# Fitting a minibinder to a charged and hydrophobic surface

This site on a bacterial plasmid stabilization system protein mixes hydrophobic patches with charged side chains and exposed backbone. A binder has to cover the greasy surface while finding partners for the polar groups that it takes away from water. Every structure here, and every gain, loss or tie, is a computed estimate rather than a measurement.

Target sequence: MKVVFRPEAEQELLEAQNWYEACAVGLGFEFARAVDAAISKMQRMPLAFPRIEGEFRHILTRKFPYSIIYHASSTEIIVVSVFHHRRKPKVWLQHTKG

Starting minibinder, 84 residues: MSEKEKILVMFLLAQLKAAIIDGPEDKEIKEQVEYFFNKVKELVEEGDDKKLEKVADEARDFLQENQDKLNFDSYDEAEKLVMQ

Computed backbone of the complex, before any changes:
Amino acid sequence: MKVVFRPEAEQELLEAQNWYEACAVGLGFEFARAVDAAISKMQRMPLAFPRIEGEFRHILTRKFPYSIIYHASSTEIIVVSVFHHRRKPKVWLQHTKG
Amino acid sequence: MSEKEKILVMFLLAQLKAAIIDGPEDKEIKEQVEYFFNKVKELVEEGDDKKLEKVADEARDFLQENQDKLNFDSYDEAEKLVMQ
Repeated sequence: MKVVFRPEAEQELLEAQNWYEACAVGLGFEFARAVDAAISKMQRMPLAFPRIEGEFRHILTRKFPYSIIYHASSTEIIVVSVFHHRRKPKVWLQHTKG
Repeated sequence: MSEKEKILVMFLLAQLKAAIIDGPEDKEIKEQVEYFFNKVKELVEEGDDKKLEKVADEARDFLQENQDKLNFDSYDEAEKLVMQ
């Protein structure tokens, strides 16, 4: 099943990766790997992870305080947010418009 | 521990602390969160990097396996408490 990032989620991923790399050499790479591993689990079992709001589900990344917020259709998986746990809950709902 | 590893352990402590503050209803899950938080904190203070790595991985597996019963909404407050 094909994985598509909403523009807002793609920006969140890149910003976080750059920020972590600035914190310590190699940490941005570790973050990218944690996101990739979470997406791989999501692709294998798109309905296995809990709903957070309506049809949107989330999967916890390993090692980092982030969750991937997504929706699975019959043909693709849409990532709507790479969500930092520090942020206000449900702020990612703004990414679902469009 | 490397600087990267220290940062990752601090993330874990903050996630565990947030889960404590936001309290799971399941008693067994609550007890496990408290166990992992205390154990990871203890091993950081003792400086036993090998045991810390093993227990941290177990804690991360536990968080992922039980994410449907956990809540991290208080992560910002938890991070501050862990860092004091």

Binder helix 1 lies against target Y20, L27, F64 and P65. Helix 3 runs past target P50, L60 and R62, while the following loop and helix 4 meet target H85 and R86. Each mutant is made from, and compared with, the working design, meaning the best so far. Residues belong to the binder unless marked as the target's.

## 1. K4S and E79S

Q: Could K4S with E79S cost the binder some of its grip?

A: Yes, the predicted grip loosens greatly. K4 in helix 1 pairs with target E30, and E79 in helix 4 with target R86. Short, neutral serines cannot replace these salt bridges, which may explain why the mutant has no reliable placement.

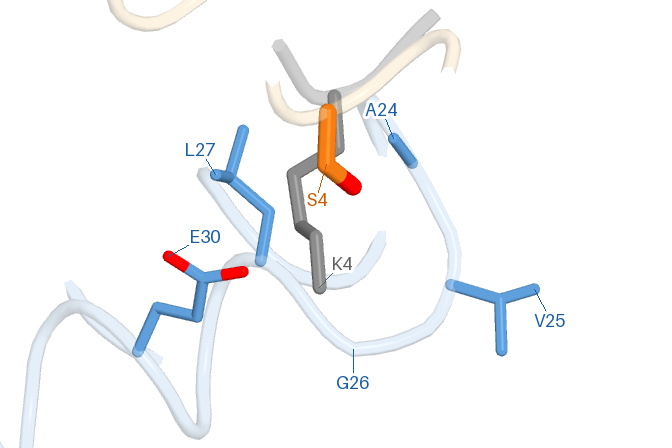
K4S near target L27 and E30, with the old side chain gray, the new one orange and target residues blue. Throughout, dashed lines are the polar contacts of just the one model drawn; the description keeps to bonds found in a majority of the models.

## 2. F72L and D73S

Q: Claim: the F72L, D73S mutant and the working design bind about equally. True or false?

A: False; the mutant is predicted to bind far worse. In the binder's loop, F72 rests against target L60 and H85, and D73 against target P89. Leucine only grazes target H85 and serine finds no lasting partner, so the smaller side chains probably leave this surface poorly covered.

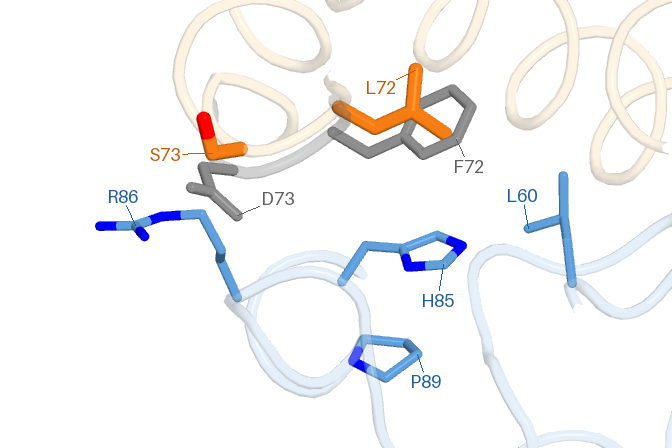
F72L and D73S beside target L60, H85 and P89.

## 3. R60Y, D61Q and E79Q

Q: Give a verdict on R60Y, D61Q and E79Q: tighter, looser or the same?

A: Much looser, as modelled. In helix 3, tyrosine touches target R62 and K63 as arginine did. The neutral glutamines, however, give up the salt bridges from D61 to target R62 and from E79 to target R86. Lost charge pairing is a plausible cause.

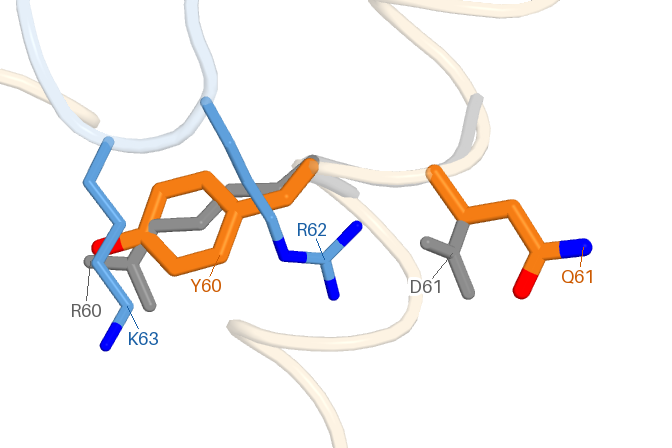
R60Y and D61Q beside target R62 and K63.

## 4. I7Y and Q67Y

Q: If I introduce I7Y and Q67Y, does binding go down?

A: No, predicted binding goes up. In helix 1, Y7 keeps isoleucine's contact with target L27 and adds target C23 and A24. In helix 3, Y67 keeps target P50 and L60 and adds target H58 and I59, its hydrogen bond moving from the backbone of target L60 to that of H58. Broader coverage by either ring could explain the gain. Both edits enter the working design.

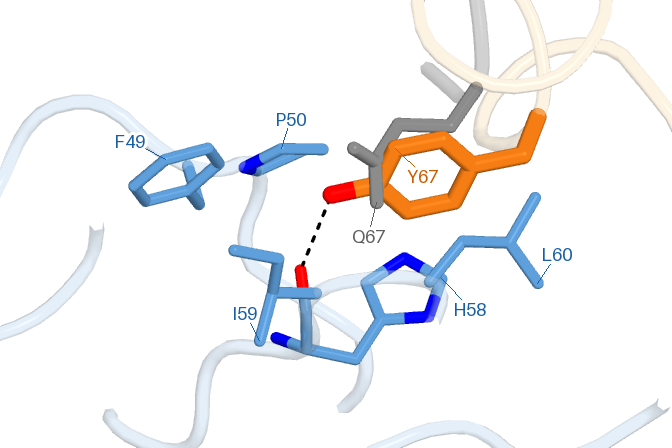
Q67Y among target P50, H58, I59 and L60.

## 5. F11Y, R60M and F72H

Q: Could F11Y, R60M and F72H weaken the binder's hold?

A: Yes, the computed hold weakens sharply, and no dependable arrangement emerges. F11 in helix 1 nestles against target Y20, F64 and P65, R60 against target R62 and K63, and F72 against target H85. More polar rings may be costly to bury, though their effect cannot be separated from methionine's.

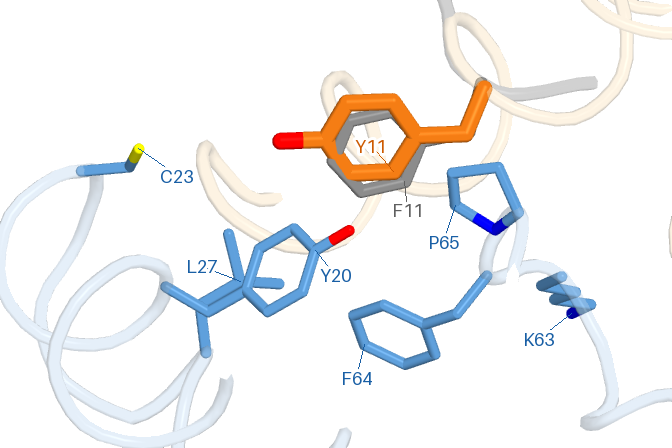
F11Y near target Y20, F64 and P65.

## 6. D57R, Q64H and Y67F

Q: True or false: D57R, Q64H and Y67F, all in helix 3, leave binding about equal?

A: False; predicted binding is far worse. D57R replaces a salt bridge to target R62 with a like charge. H64 touches target L60 and R62 but lacks glutamine's hydrogen bonds to target K41 and the L60 backbone. F67 gains target H85 but loses target P50, I59 and the H58 backbone bond. Any of these losses may contribute.

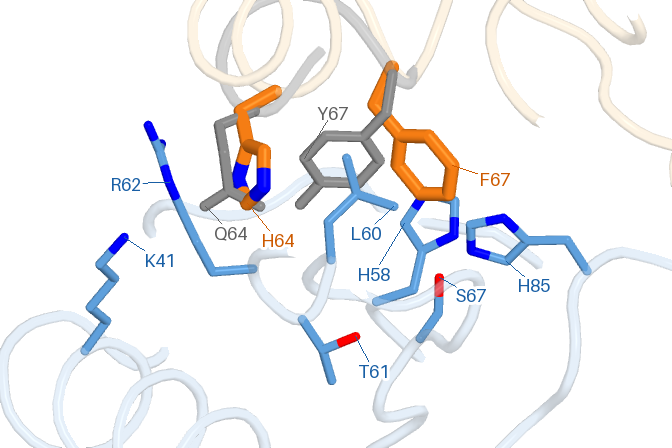
Y67F and Q64H near target K41, H58, L60 and R62.

## 7. D57V, F72E and D76S

Q: Tighter, looser or the same with D57V, F72E and D76S?

A: Far looser by prediction, with no trustworthy docking. Valine cannot keep D57's salt bridge to target R62, glutamate puts a charge where F72's ring meets target H85, and serine shortens a helix 4 side chain touching target R86. The separate costs are unknown.

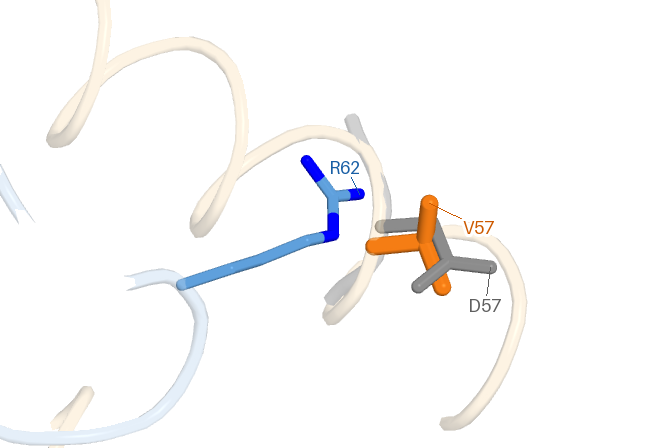
D57V beside target R62, with the mutant laid onto the earlier design's pose.

## 8. Q15L, R60D and D68S

Q: If I make Q15L, R60D and D68S, does binding drop?

A: No, it is predicted to rise. R60 holds a positive charge against target R62 and K63, whereas D60 forms a salt bridge with target R62 and a hydrogen bond to the target K63 backbone. L15 in helix 1 still touches target P65, and S68 in helix 3 still touches target P50. Better charge matching is a reasonable inference, although no edit is tested alone. All three join the working design.

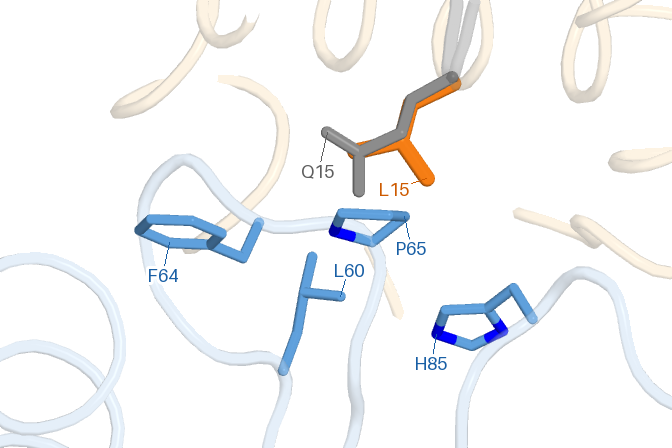
Q15L near target L60, F64, P65 and H85.

## 9. L63Y, Y67Q and E79D

Q: Could L63Y, Y67Q and E79D cost some grip?

A: Yes, the modelled grip loosens greatly, and the binder's position becomes uncertain. L63 in helix 3 only brushes target L60, and a tyrosine may not fit there. Y67Q removes the ring lying along target H58 to L60, while E79D shortens the acid that reaches target R86.

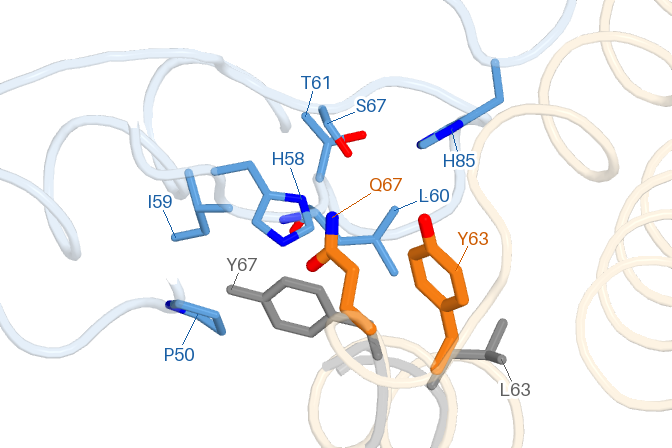
Y67Q and L63Y near target P50, H58 and L60, with the mutant laid onto the earlier design's pose.

## 10. Y7I, D60Y and D61A

Q: Claim: the Y7I, D60Y, D61A mutant matches the working design. True or false?

A: False; it is expected to bind far worse and cannot be placed reliably. Y7I removes a ring touching target C23 and L27. D60 and D61 both pair with target R62, so replacing them probably leaves that charge less well balanced.

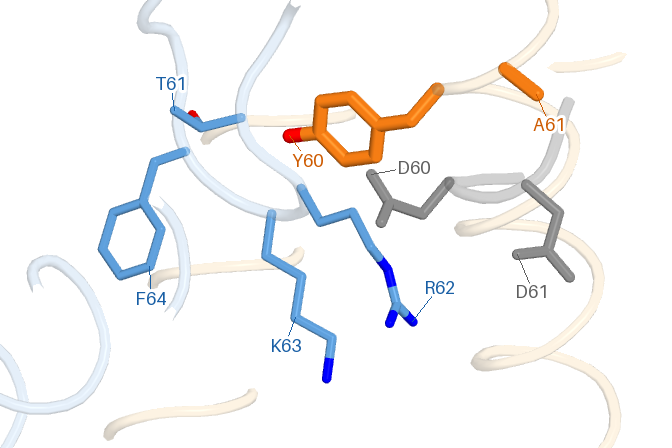
D60Y and D61A beside target R62 and K63.

## 11. Y67T and E79L

Q: What is the verdict on Y67T with E79L: tighter, looser or the same?

A: Much looser in the prediction. Threonine only skims target H58 and L60, losing tyrosine's broad coverage and backbone hydrogen bond. L79 touches target R86 but cannot pair with its charge. D76 picks up a salt bridge to that arginine, apparently without making up the difference.

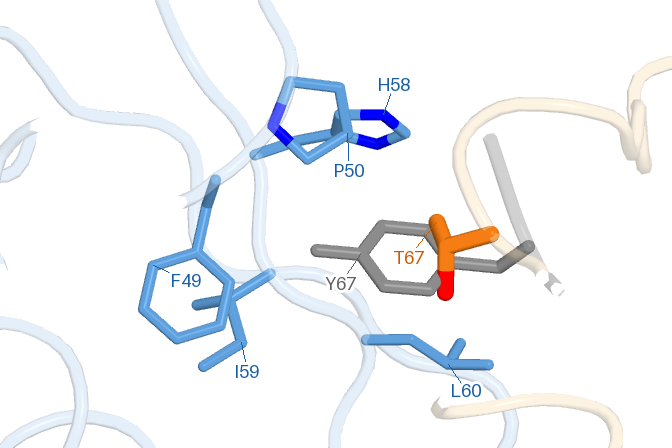
Y67T among target P50, H58, I59 and L60.

## 12. E3M and F72A

Q: If I introduce E3M and F72A, does binding go down?

A: Yes, predicted binding drops steeply, leaving no credible bound arrangement. E3 in helix 1 touches target A24, and F72 covers target L60 and H85. Alanine's methyl group is probably too small to replace the ring, though methionine may share responsibility.

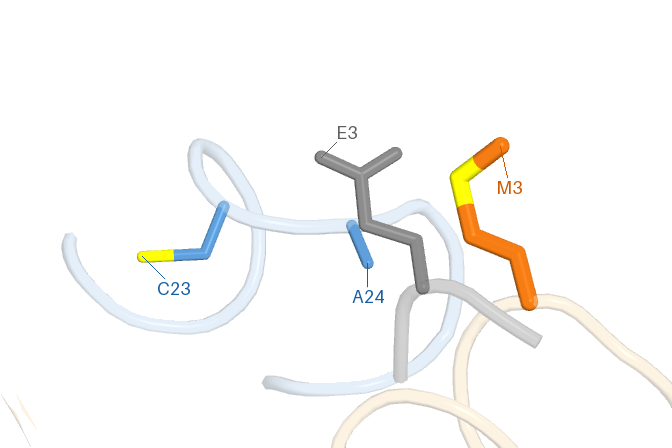
E3M beside target C23 and A24.

## 13. Y7H, F11S and D60P

Q: Could Y7H, F11S and D60P loosen the grip?

A: Yes, the computed grip is far looser and the placement unreliable. The helix 1 edits offer less hydrophobic surface to target C23 and L27, met by Y7, and target Y20, F64 and P65, met by F11. Proline removes D60's charge beside target R62 and, lacking a backbone NH, may distort helix 3.

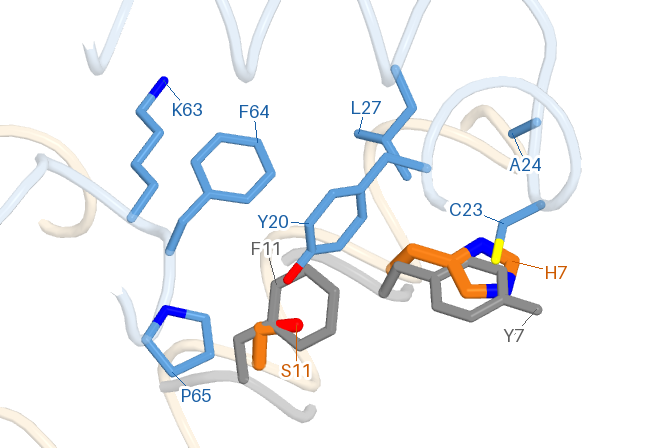
F11S and Y7H near target Y20, C23, L27, F64 and P65.

## 14. L15M and D60Y

Q: True or false: binding stays about equal with L15M and D60Y?

A: False; modelled binding is far worse. M15 keeps target P65 and adds target L60. Y60 still touches target R62 and bonds to the target K63 backbone, but the salt bridge is gone, and Q64 loses its contacts with target T61 and R62. This suggests that bulk substitutes poorly for charge here.

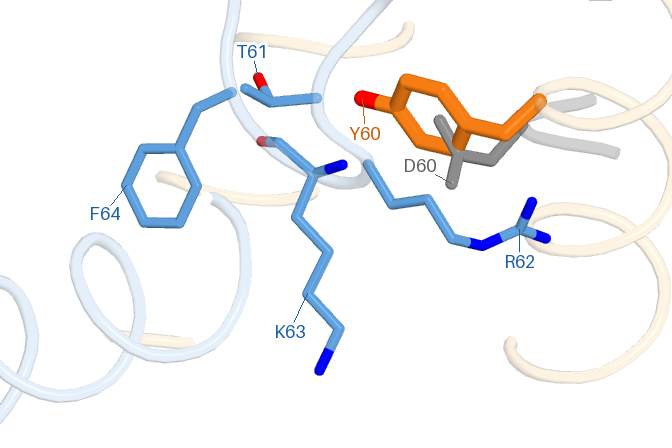
D60Y beside target T61, R62 and K63.

## 15. L15F and F72I

Q: Give a verdict on L15F with F72I: tighter, looser or the same?

A: Far looser, as computed. F15 leaves target P65 for target L60 and H85, the patch that F72 covers in the working design. I72 keeps only target H85, and D73 loses target P89. A ring arriving from helix 1 does not appear to replace the one in the loop.

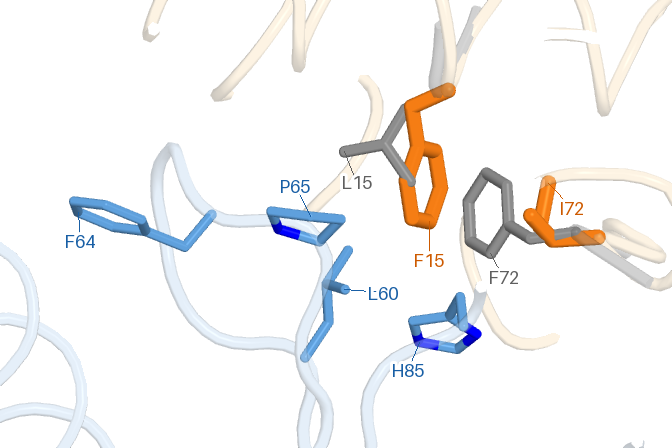
L15F and F72I near target L60, P65 and H85.

## 16. Y7I, L15M and S68D

Q: If I make Y7I, L15M and S68D, does binding fall?

A: No, predicted binding holds about steady. I7 keeps target L27 but loses target C23, M15 touches target H85 as well as P65, and D68 stays on target P50. D57 also loses its salt bridge to target R62. Either these changes matter little or they cancel. The edits are not carried forward.

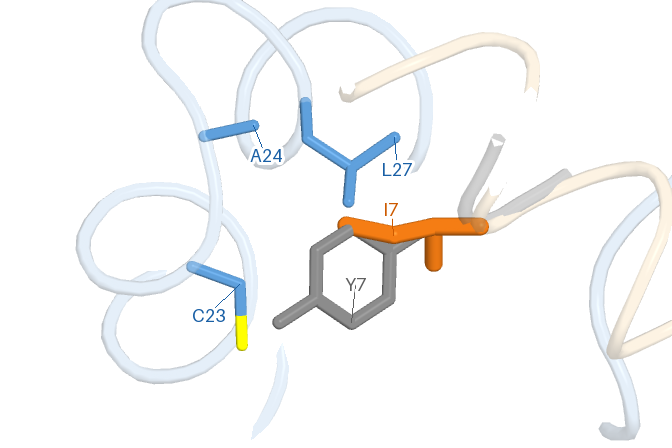
Y7I beside target C23, A24 and L27.

## 17. K4E, S68D and Y75T

Q: Could K4E, S68D and Y75T cost the binder some of its hold?

A: Yes, the predicted hold is far weaker, with no convincing placement. K4E turns the salt bridge partner of target E30 into a like charge. Y75T removes a helix 4 ring spanning target P65, H84, H85 and R86. These two are the likelier causes, since S68D, beside target P50, is tolerated in mutant 16.

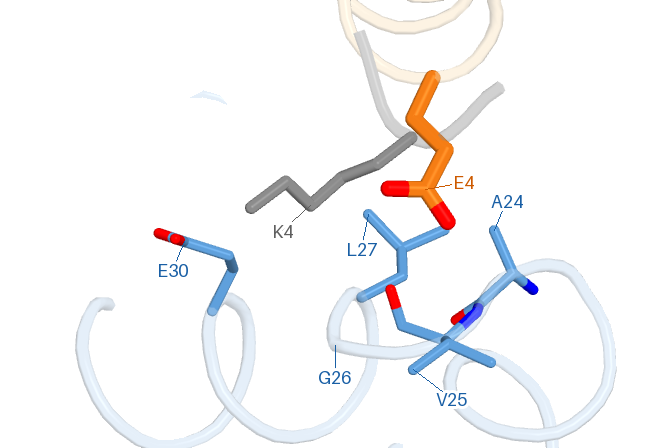
K4E near target L27 and E30, with the mutant laid onto the earlier design's pose.

## The resulting design

The best design overall is mutant 8, carrying I7Y, Q15L, R60D, Q67Y and D68S. It is predicted to bind far better than the start, and its interface is modelled with confidence.

Final sequence: MSEKEKYLVMFLLALLKAAIIDGPEDKEIKEQVEYFFNKVKELVEEGDDKKLEKVADEADDFLQENYSKLNFDSYDEAEKLVMQ

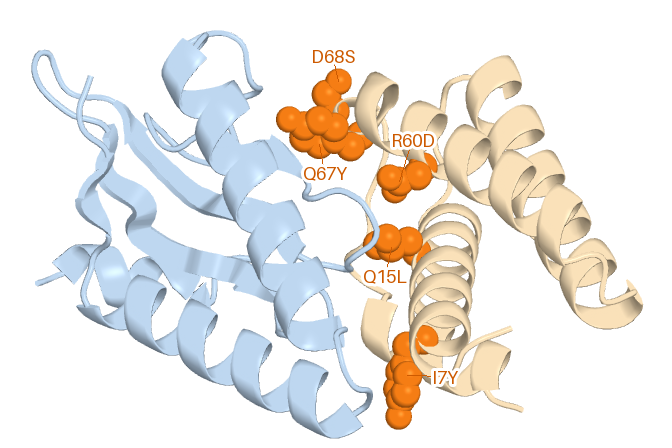
The whole final complex, with the target pale blue, the binder pale orange and side chains that differ from the start as orange spheres.

## What this target wants

Every mutant combines edits, so preferences at single positions are inferences.

The predictions favor complementary charges: acids at binder positions 57, 60 and 61 around target R62, glutamate at 79 for target R86, and lysine at 4 for target E30. They also favor side chains that hydrogen-bond to the target's backbone, as D60, Q64 and Y67 do.

Aromatic rings carry much of the modelled packing: F11 against target Y20, F64 and P65, Y67 along the target H58 to L60 strand, F72 on target L60 and H85, and Y75 across target H84 to R86. Other positions seem more forgiving, with tyrosine or isoleucine at 7, leucine or methionine at 15, and serine or aspartate at 68 faring similarly when exchanged together.

The predictions argue against neutralizing or reversing the paired charges, putting proline in helix 3, replacing the tyrosine at 67 or 75, and exchanging the phenylalanine at 11 or 72 for something smaller or more polar.